# Fitting a minibinder to a hydrophobic loop and basic rim on flavodoxin

This site on an actinomycete flavodoxin posed a mixed chemical problem: exposed hydrophobic side chains lay among arginines and lysines. A binder had to cover the greasy surface while leaving those charges either solvated or paired.

Target sequence: MRILVVFESMFGATEEVAKAIGKGLAGAASPEVVNVDEAPRDLTGVGLLVVGGPTHVHGMSRRATRKSAADQVDYPTRSRTGVREWLDSLDEVPAKLAAAAFDTRIDKPRVFTGAASLGVAKRLRRHGCRLVLPAESFFVGTESIDAGPEPGEPERAEAWGAALGAALVRAGS

Starting minibinder, 64 residues: MTPLEKMINLLQEYGDVPEDPELIEEAKALIKKYGEKKLFKMLKKFIKFQGLEEKYKDELKEAQ

A model of the two together, with the target as the first chain:
Amino acid sequence: MRILVVFESMFGATEEVAKAIGKGLAGAASPEVVNVDEAPRDLTGVGLLVVGGPTHVHGMSRRATRKSAADQVDYPTRSRTGVREWLDSLDEVPAKLAAAAFDTRIDKPRVFTGAASLGVAKRLRRHGCRLVLPAESFFVGTESIDAGPEPGEPERAEAWGAALGAALVRAGS
Amino acid sequence: MTPLEKMINLLQEYGDVPEDPELIEEAKALIKKYGEKKLFKMLKKFIKFQGLEEKYKDELKEAQ
């Protein structure tokens, strides 16, 4: 079974979360953890698809919000495109593909911040995917634009990855 | 619809999740906890922190 974890990350926090999720999934099989910039558009043979990105202005990033973020630093951001565009570009999605959605955001109520994983989950459902767990948020610090995951969040992401693997086995691979 | 409810709806639409039932229930719980007036003040503060004042200028003005 092929497991694919697709992430969008501006400054590294979401990438770190994605890698921790992959570590949690790495039971019997090695997941592919890929930057959205290099993610395949043909998902033939994928048995689990996990997609996540940072929360920008109430949702998944948009070209303008990515530009705004990139303009705040003098180095290239980790991802140049976004999960919104990638999800909208998908060619071949296996029927009822097992999937999950995650995001990163600051630790404030979702009513204030939004959660990109809700938009990701909606698009996965529109592609006919079967969501194996509710959409999940992982919290990042606010001390700087490149603040990483809050303490304990990488461990929680790893545990969530293990839970995805367990949920997939129960659904009968 | 109150100015708070209008602003919450606009934020959900921008986030591609209009009428999301979990977000609606979370909004109701926050309204019960803080009241509409205080919650709207907190939300306005957050909007200013995010630099979004111009985008939501009309909704912020209705609360005045």

All structures were computed, and each change in binding reflects how a model judged that variant's interface, not a measurement.

At the start, the binder's Ile8 and Leu30 lay against target Val111, while its Leu39, Met42, Leu43 and Phe46 surrounded target Phe112. Binder Asp16, Glu22 and Glu26 paired with the target's arginines. Each candidate was made from, and compared with, the best design so far, called the reference.

## 1. V17I

V17I rendered the binder less sticky toward the target in the prediction. Val17, in the loop after the binder's first helix, had rested on target Leu118; with isoleucine, the complex could not be modelled reliably. The extra carbon may have fitted poorly in these surroundings, and valine stayed.

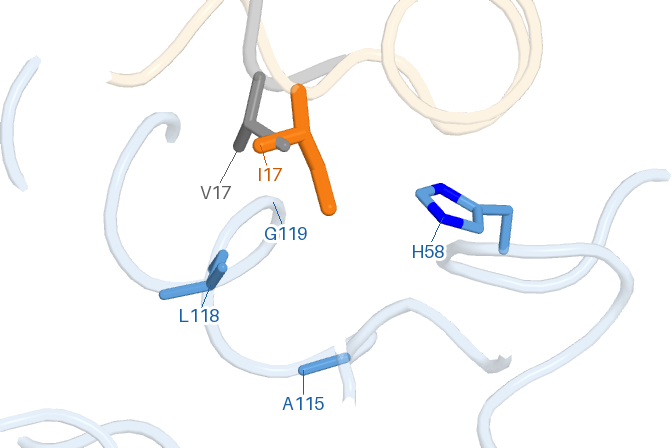
V17I near target His58, Ala115, Leu118 and Gly119, with the old side chain gray, the new one orange and target residues blue. In every panel, a dashed line is a polar contact in that particular model; only those that persist from model to model count as bonds in the text.

## 2. I8L

If I8L were made, the model suggested, binding would probably improve. In binder helix 1, Ile8 had packed against target Val111, whereas leucine only grazed it, so the contacts did not explain the gain. Leucine's greater preference for helices may have contributed. This candidate became the reference.

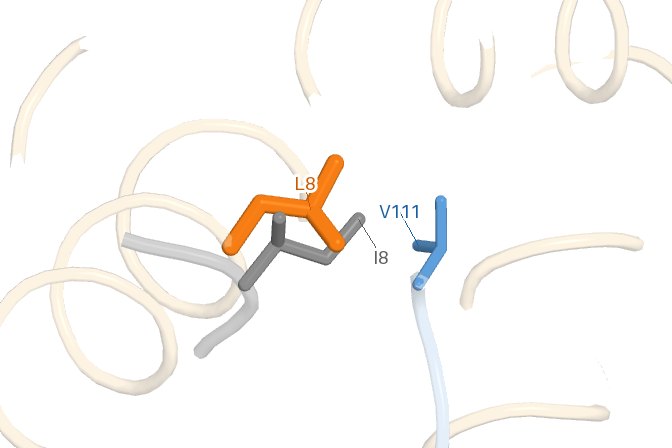
I8L beside target Val111.

## 3. L4F, L8I and A63G

After L4F, L8I and A63G, the binder was predicted to bind tighter. In helix 1, Leu4 had made no lasting contact, but phenylalanine reached target Val111 and Phe112, and the restored Ile8 again met Val111. Binder position 63, in helix 4, stayed off the interface. Elsewhere, binder Leu23 gained target Val111, while binder Phe46 lost target Ile106 and Thr113.

An aromatic ring covering more of the hydrophobic loop was a plausible cause, though it was never tested alone. All three substitutions were kept.

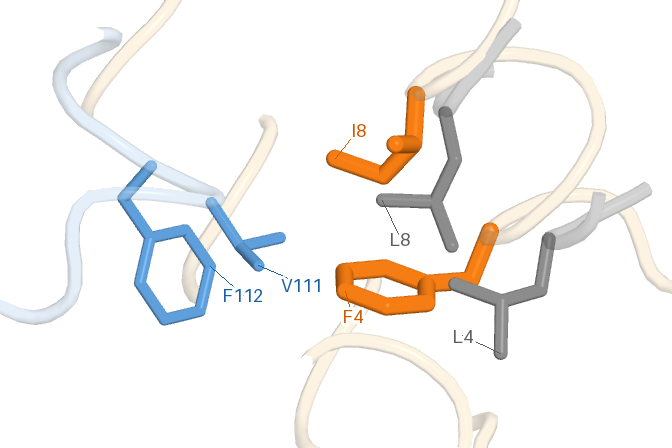
L4F and L8I with target Val111 and Phe112.

## 4. Q12F, V17I, L23I and L39A

Introduced together, Q12F, V17I, L23I and L39A gave an improved predicted affinity. In helix 1, Phe12 reached target His58, Val111 and Gly114, where glutamine had found no steady partner. The binder's Ile17 kept target Leu118 and added Gly119. In helix 2, Ile23 retained target Arg110 but gave up Val111 and Leu118, and in helix 3, Ala39 scarcely reached target Phe112.

Hydrophobic packing seemed to shift toward helix 1 and the following loop, and all four substitutions were carried forward. V17I had hurt on its own, so either its effect depended on its neighbours or the others outweighed it.

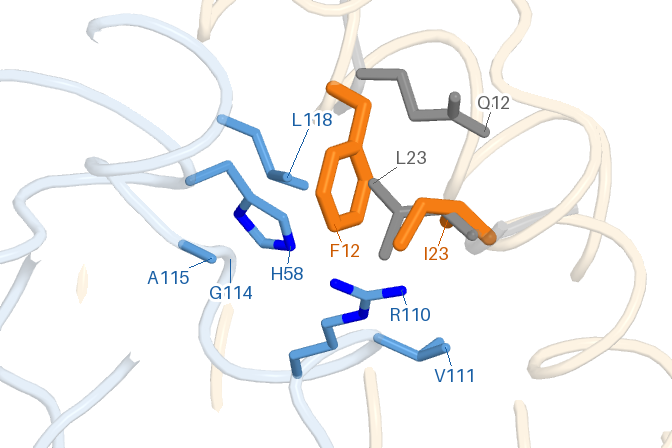
L23I and Q12F among target His58, Arg110, Val111, Gly114, Ala115 and Leu118.

## 5. F12V, L43F and Q50H

With F12V, L43F and Q50H in the candidate, the reference remained by far the better predicted binder. Valine removed the binder's Phe12 ring, while in helix 3, rings replaced Leu43 against target Phe112 and Gln50 against target Val57. No dependable arrangement emerged, so lost packing and crowding were only possibilities.

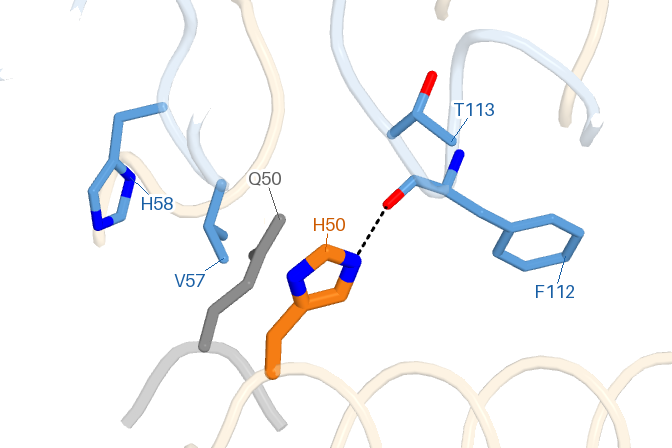
Q50H near target Val57, His58, Phe112 and Thr113.

## 6. F4Q, F12L, I17A and Q50R

F4Q, F12L, I17A and Q50R seemed to hurt modelled binding badly. The binder lost both helix 1 rings over target Val111 and most of the loop side chain on target Leu118. Its Arg50 also brought positive charge toward an already basic site. Any of these could explain why the model found no convincing fit.

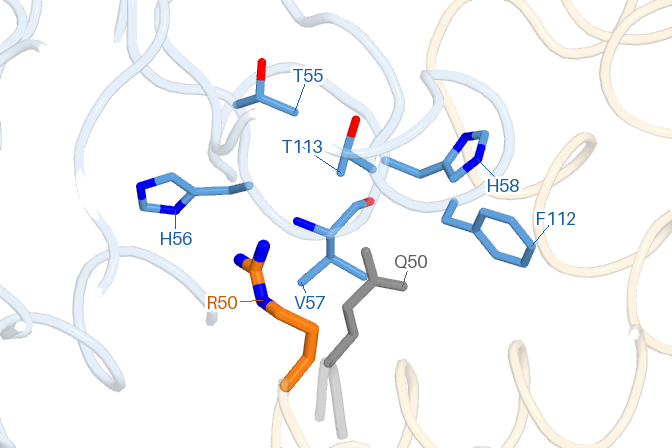
Q50R near target Thr55, His56, Val57, His58, Phe112 and Thr113.

## 7. Y14Q, I23W and A39I

Y14Q, I23W and A39I left the binder far less sticky in the computation. Tyr14, in helix 1, had leaned on target Val57 and made a backbone hydrogen bond with target Arg62. Glutamine offered less hydrophobic surface, and the other substitutions added bulk near target Arg110 and Phe112. The new contacts were too uncertain to read.

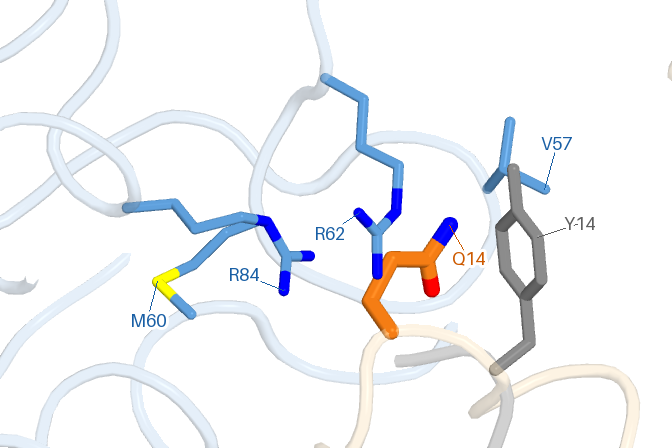
Y14Q with target Val57, Met60, Arg62 and Arg84.

## 8. I23F, M42L and Q50K

Were I23F, M42L and Q50K made, binding would be expected to suffer severely. The binder's Ile23, Met42 and Gln50 had touched target Arg110, Phe112 and Val57, respectively, and the candidate had no reliable placement. Altered shapes or lysine's positive charge may have been responsible.

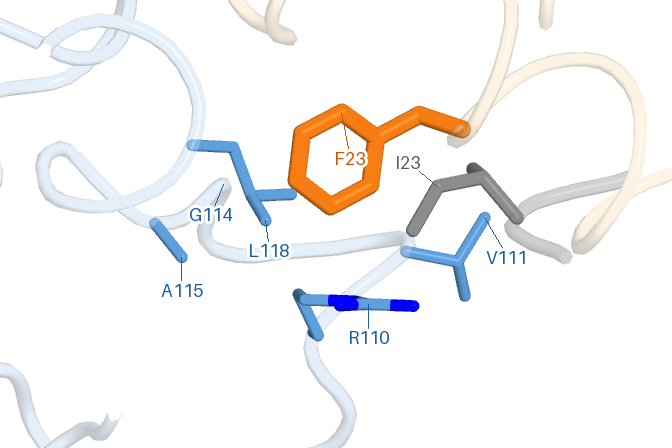
I23F near target Arg110, Val111, Gly114, Ala115 and Leu118.

## 9. F12S, G15T and P18Q

After F12S, G15T and P18Q, predicted binding was much looser, with no well-defined complex. Serine could hardly replace the packing of binder Phe12. The binder's Gly15, ending helix 1, had only brushed target His58 and Gly59, as its loop residue Pro18 had target Lys122. Glycine and proline often shape turns, however, so the loop may have been disturbed.

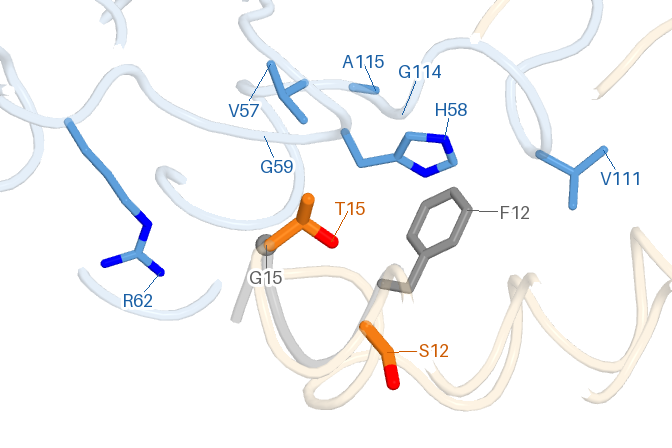
F12S and G15T with target Val57, His58, Gly59, Arg62 and Val111 among the residues drawn.

## 10. D20T

Introduced alone, D20T sharply reduced the computed affinity. Neither residue at this loop position held a target contact. Yet binder Phe4 left target Val111, binder Asp16 lost its backbone hydrogen bond with target Lys122, and binder Glu22 lost its salt bridge to target Arg110. Binder Phe46 regained target Ile106 and Thr113, evidently without compensating. Aspartate may have helped organise the start of helix 2.

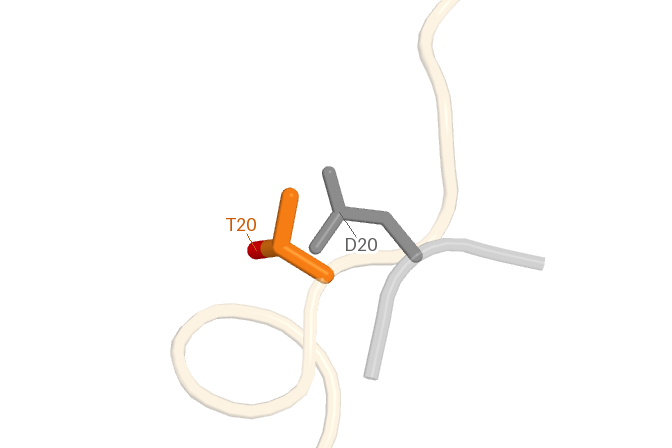
D20T, with no target residue close enough to draw.

## 11. E36D

Once E36D was made, the reference was predicted to be much the better binder. Glu36, in helix 3, had no persistent target contact, yet shortening it left the binder without a credible docking. The contacts offered no explanation, although aspartate's weaker helix propensity might have mattered.

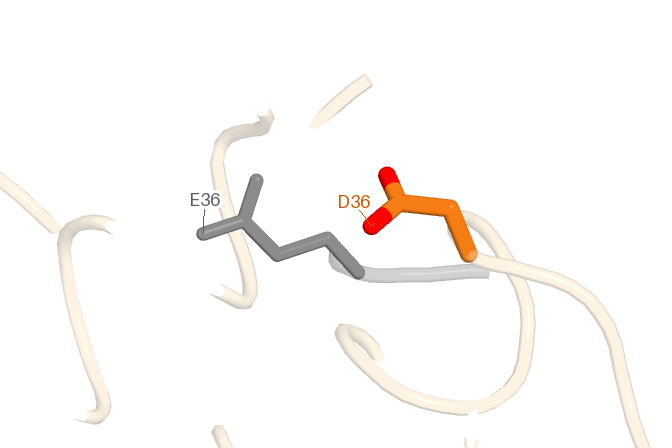
E36D, with no target residue in drawing range.

## 12. E19L

E19L seemed to help predicted binding. This loop position had no steady target contact before or after, but its neighbours shifted. Binder Asp16 exchanged its backbone hydrogen bond with target Lys122 for a salt bridge, binder Pro18 settled on target Leu118, and target Gly114 passed from binder Phe12 to Ile17. The benefit was probably indirect, through the seating of the loop. This candidate became the reference.

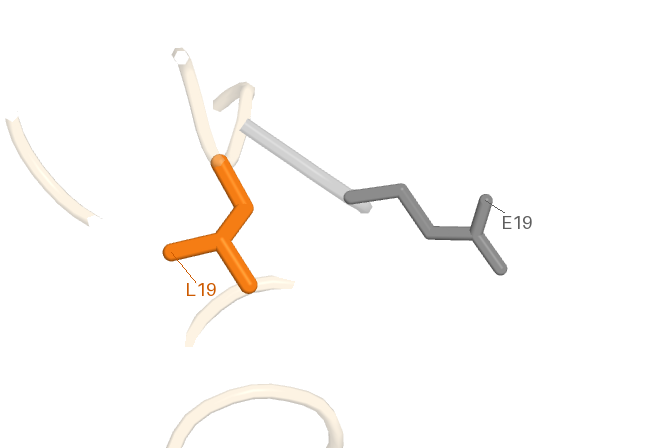
E19L, with the old binder laid onto the new pose and no target residue near enough to draw.

## 13. L52G

L52G rendered the modelled binder far less sticky. Leu52, in helix 4, had covered target Val57, which glycine hardly reached. Some contacts formed elsewhere, including binder Phe49 with target Ile106, but the binder's Phe4, Asp16 and Pro18 lost target Val111, Arg84 and Lys122, respectively. Removing a hydrophobic support, and perhaps loosening the helix, apparently shifted the wider interface.

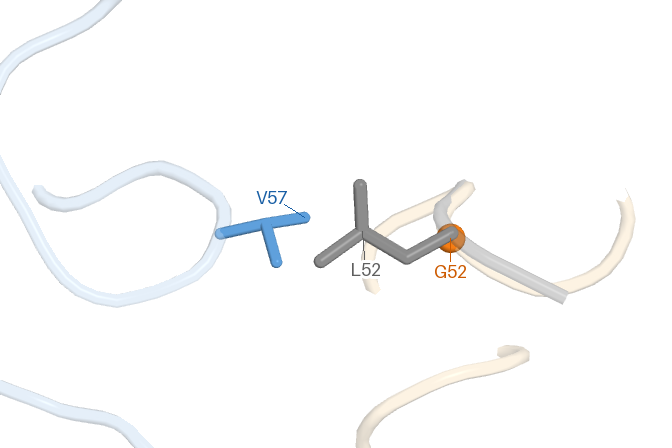
L52G beside target Val57, with the old binder laid onto the new pose.

## 14. L11I, F12V, E22D and A39L

If L11I, F12V, E22D and A39L were made, binding would be heavily compromised, according to the model. Binder Leu11 and Phe12 had both lain against target His58, whereas binder Glu22 and Ala39 were marginal contacts. No trustworthy complex resulted. Adjacent β-branched residues may have strained helix 1 while covering the histidine less well.

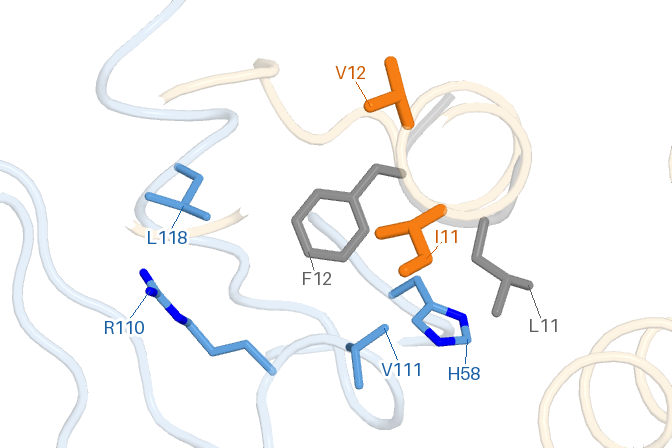
F12V and L11I with target His58, Arg110, Val111 and Leu118.

## 15. I8M, F12E, I17V and Q50H

After I8M, F12E, I17V and Q50H, the binder was expected to hold far more loosely, and its position was unresolved. Glutamate put a charge where binder Phe12 had covered target His58 and Val111, which could be costly to bury. The other substitutions also changed working contacts, including binder Gln50's hydrogen bond to target His58, so no single cause could be assigned.

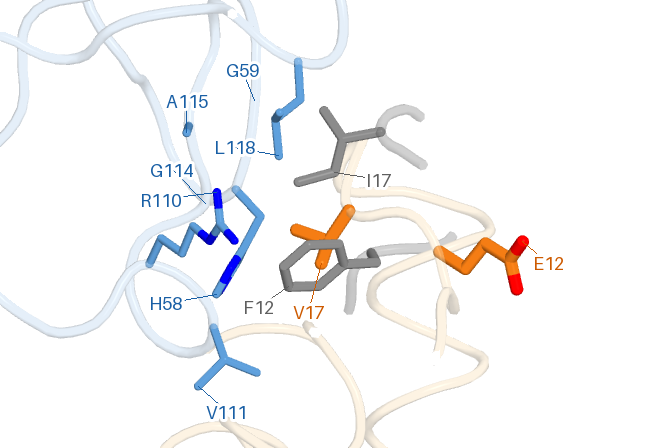
I17V and F12E near target His58, Gly59, Arg110, Val111, Gly114, Ala115 and Leu118.

## 16. I8M, F12A and M42L

Together, I8M, F12A and M42L gave a much poorer predicted affinity. The binder's Ile8 and Phe12 had shared target Val111, and its Met42 had flanked target Phe112. Reshaping the cover over both target residues may have spoiled the fit, but no secure structure was obtained to show it.

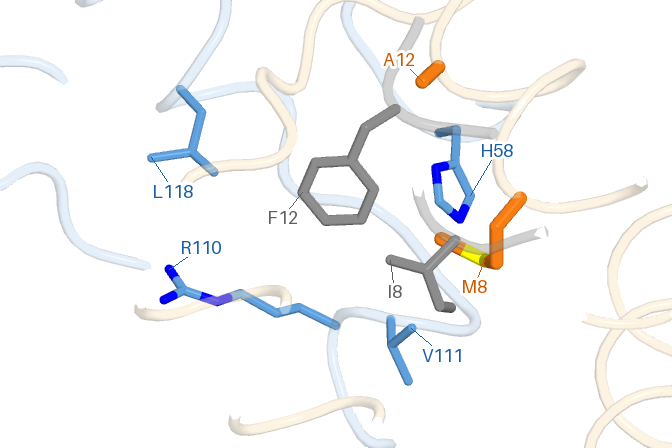
F12A and I8M with target His58, Arg110, Val111 and Leu118.

## What the predictions favored

The best design was candidate 12, predicted to bind far better than the start, with a confidently modelled interface. It carried L4F, Q12F, V17I, E19L, L23I, L39A and A63G.

Final sequence: MTPFEKMINLLFEYGDIPLDPEIIEEAKALIKKYGEKKAFKMLKKFIKFQGLEEKYKDELKEGQ

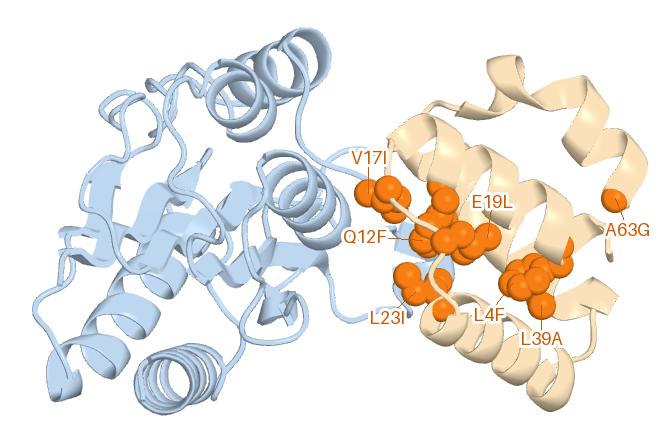
The final complex, with the target pale blue, the binder pale orange and side chains that differ from the start as orange spheres.

The predictions favored a hydrophobic, partly aromatic enclosure for target Val111 and Phe112, built chiefly from binder Phe4, Ile8, Phe12, Leu30, Met42, Leu43 and Phe46. Beside it, the binder's Leu11, Phe12, Tyr14 and Leu52 covered target Val57 and His58, with its neutral Gln50 adding a hydrogen bond. The binder's nonpolar Ile17, Pro18 and Ile23 met target Leu118. Acids answered the basic rim: binder Asp16 paired with target Arg84, Lys122 and Arg123, and binder Glu26 with target Arg110.

The clearest binder substitutions to avoid were L52G, D20T and E36D, each strongly disfavored alone, although the last two lay outside the interface. Replacing binder Phe12 or Gln50 also fared badly every time, but always alongside other substitutions. Overall, the predictions favored well-fitted hydrophobic side chains at the centre, carboxylates at the edge, and care with the residues that may hold them in place.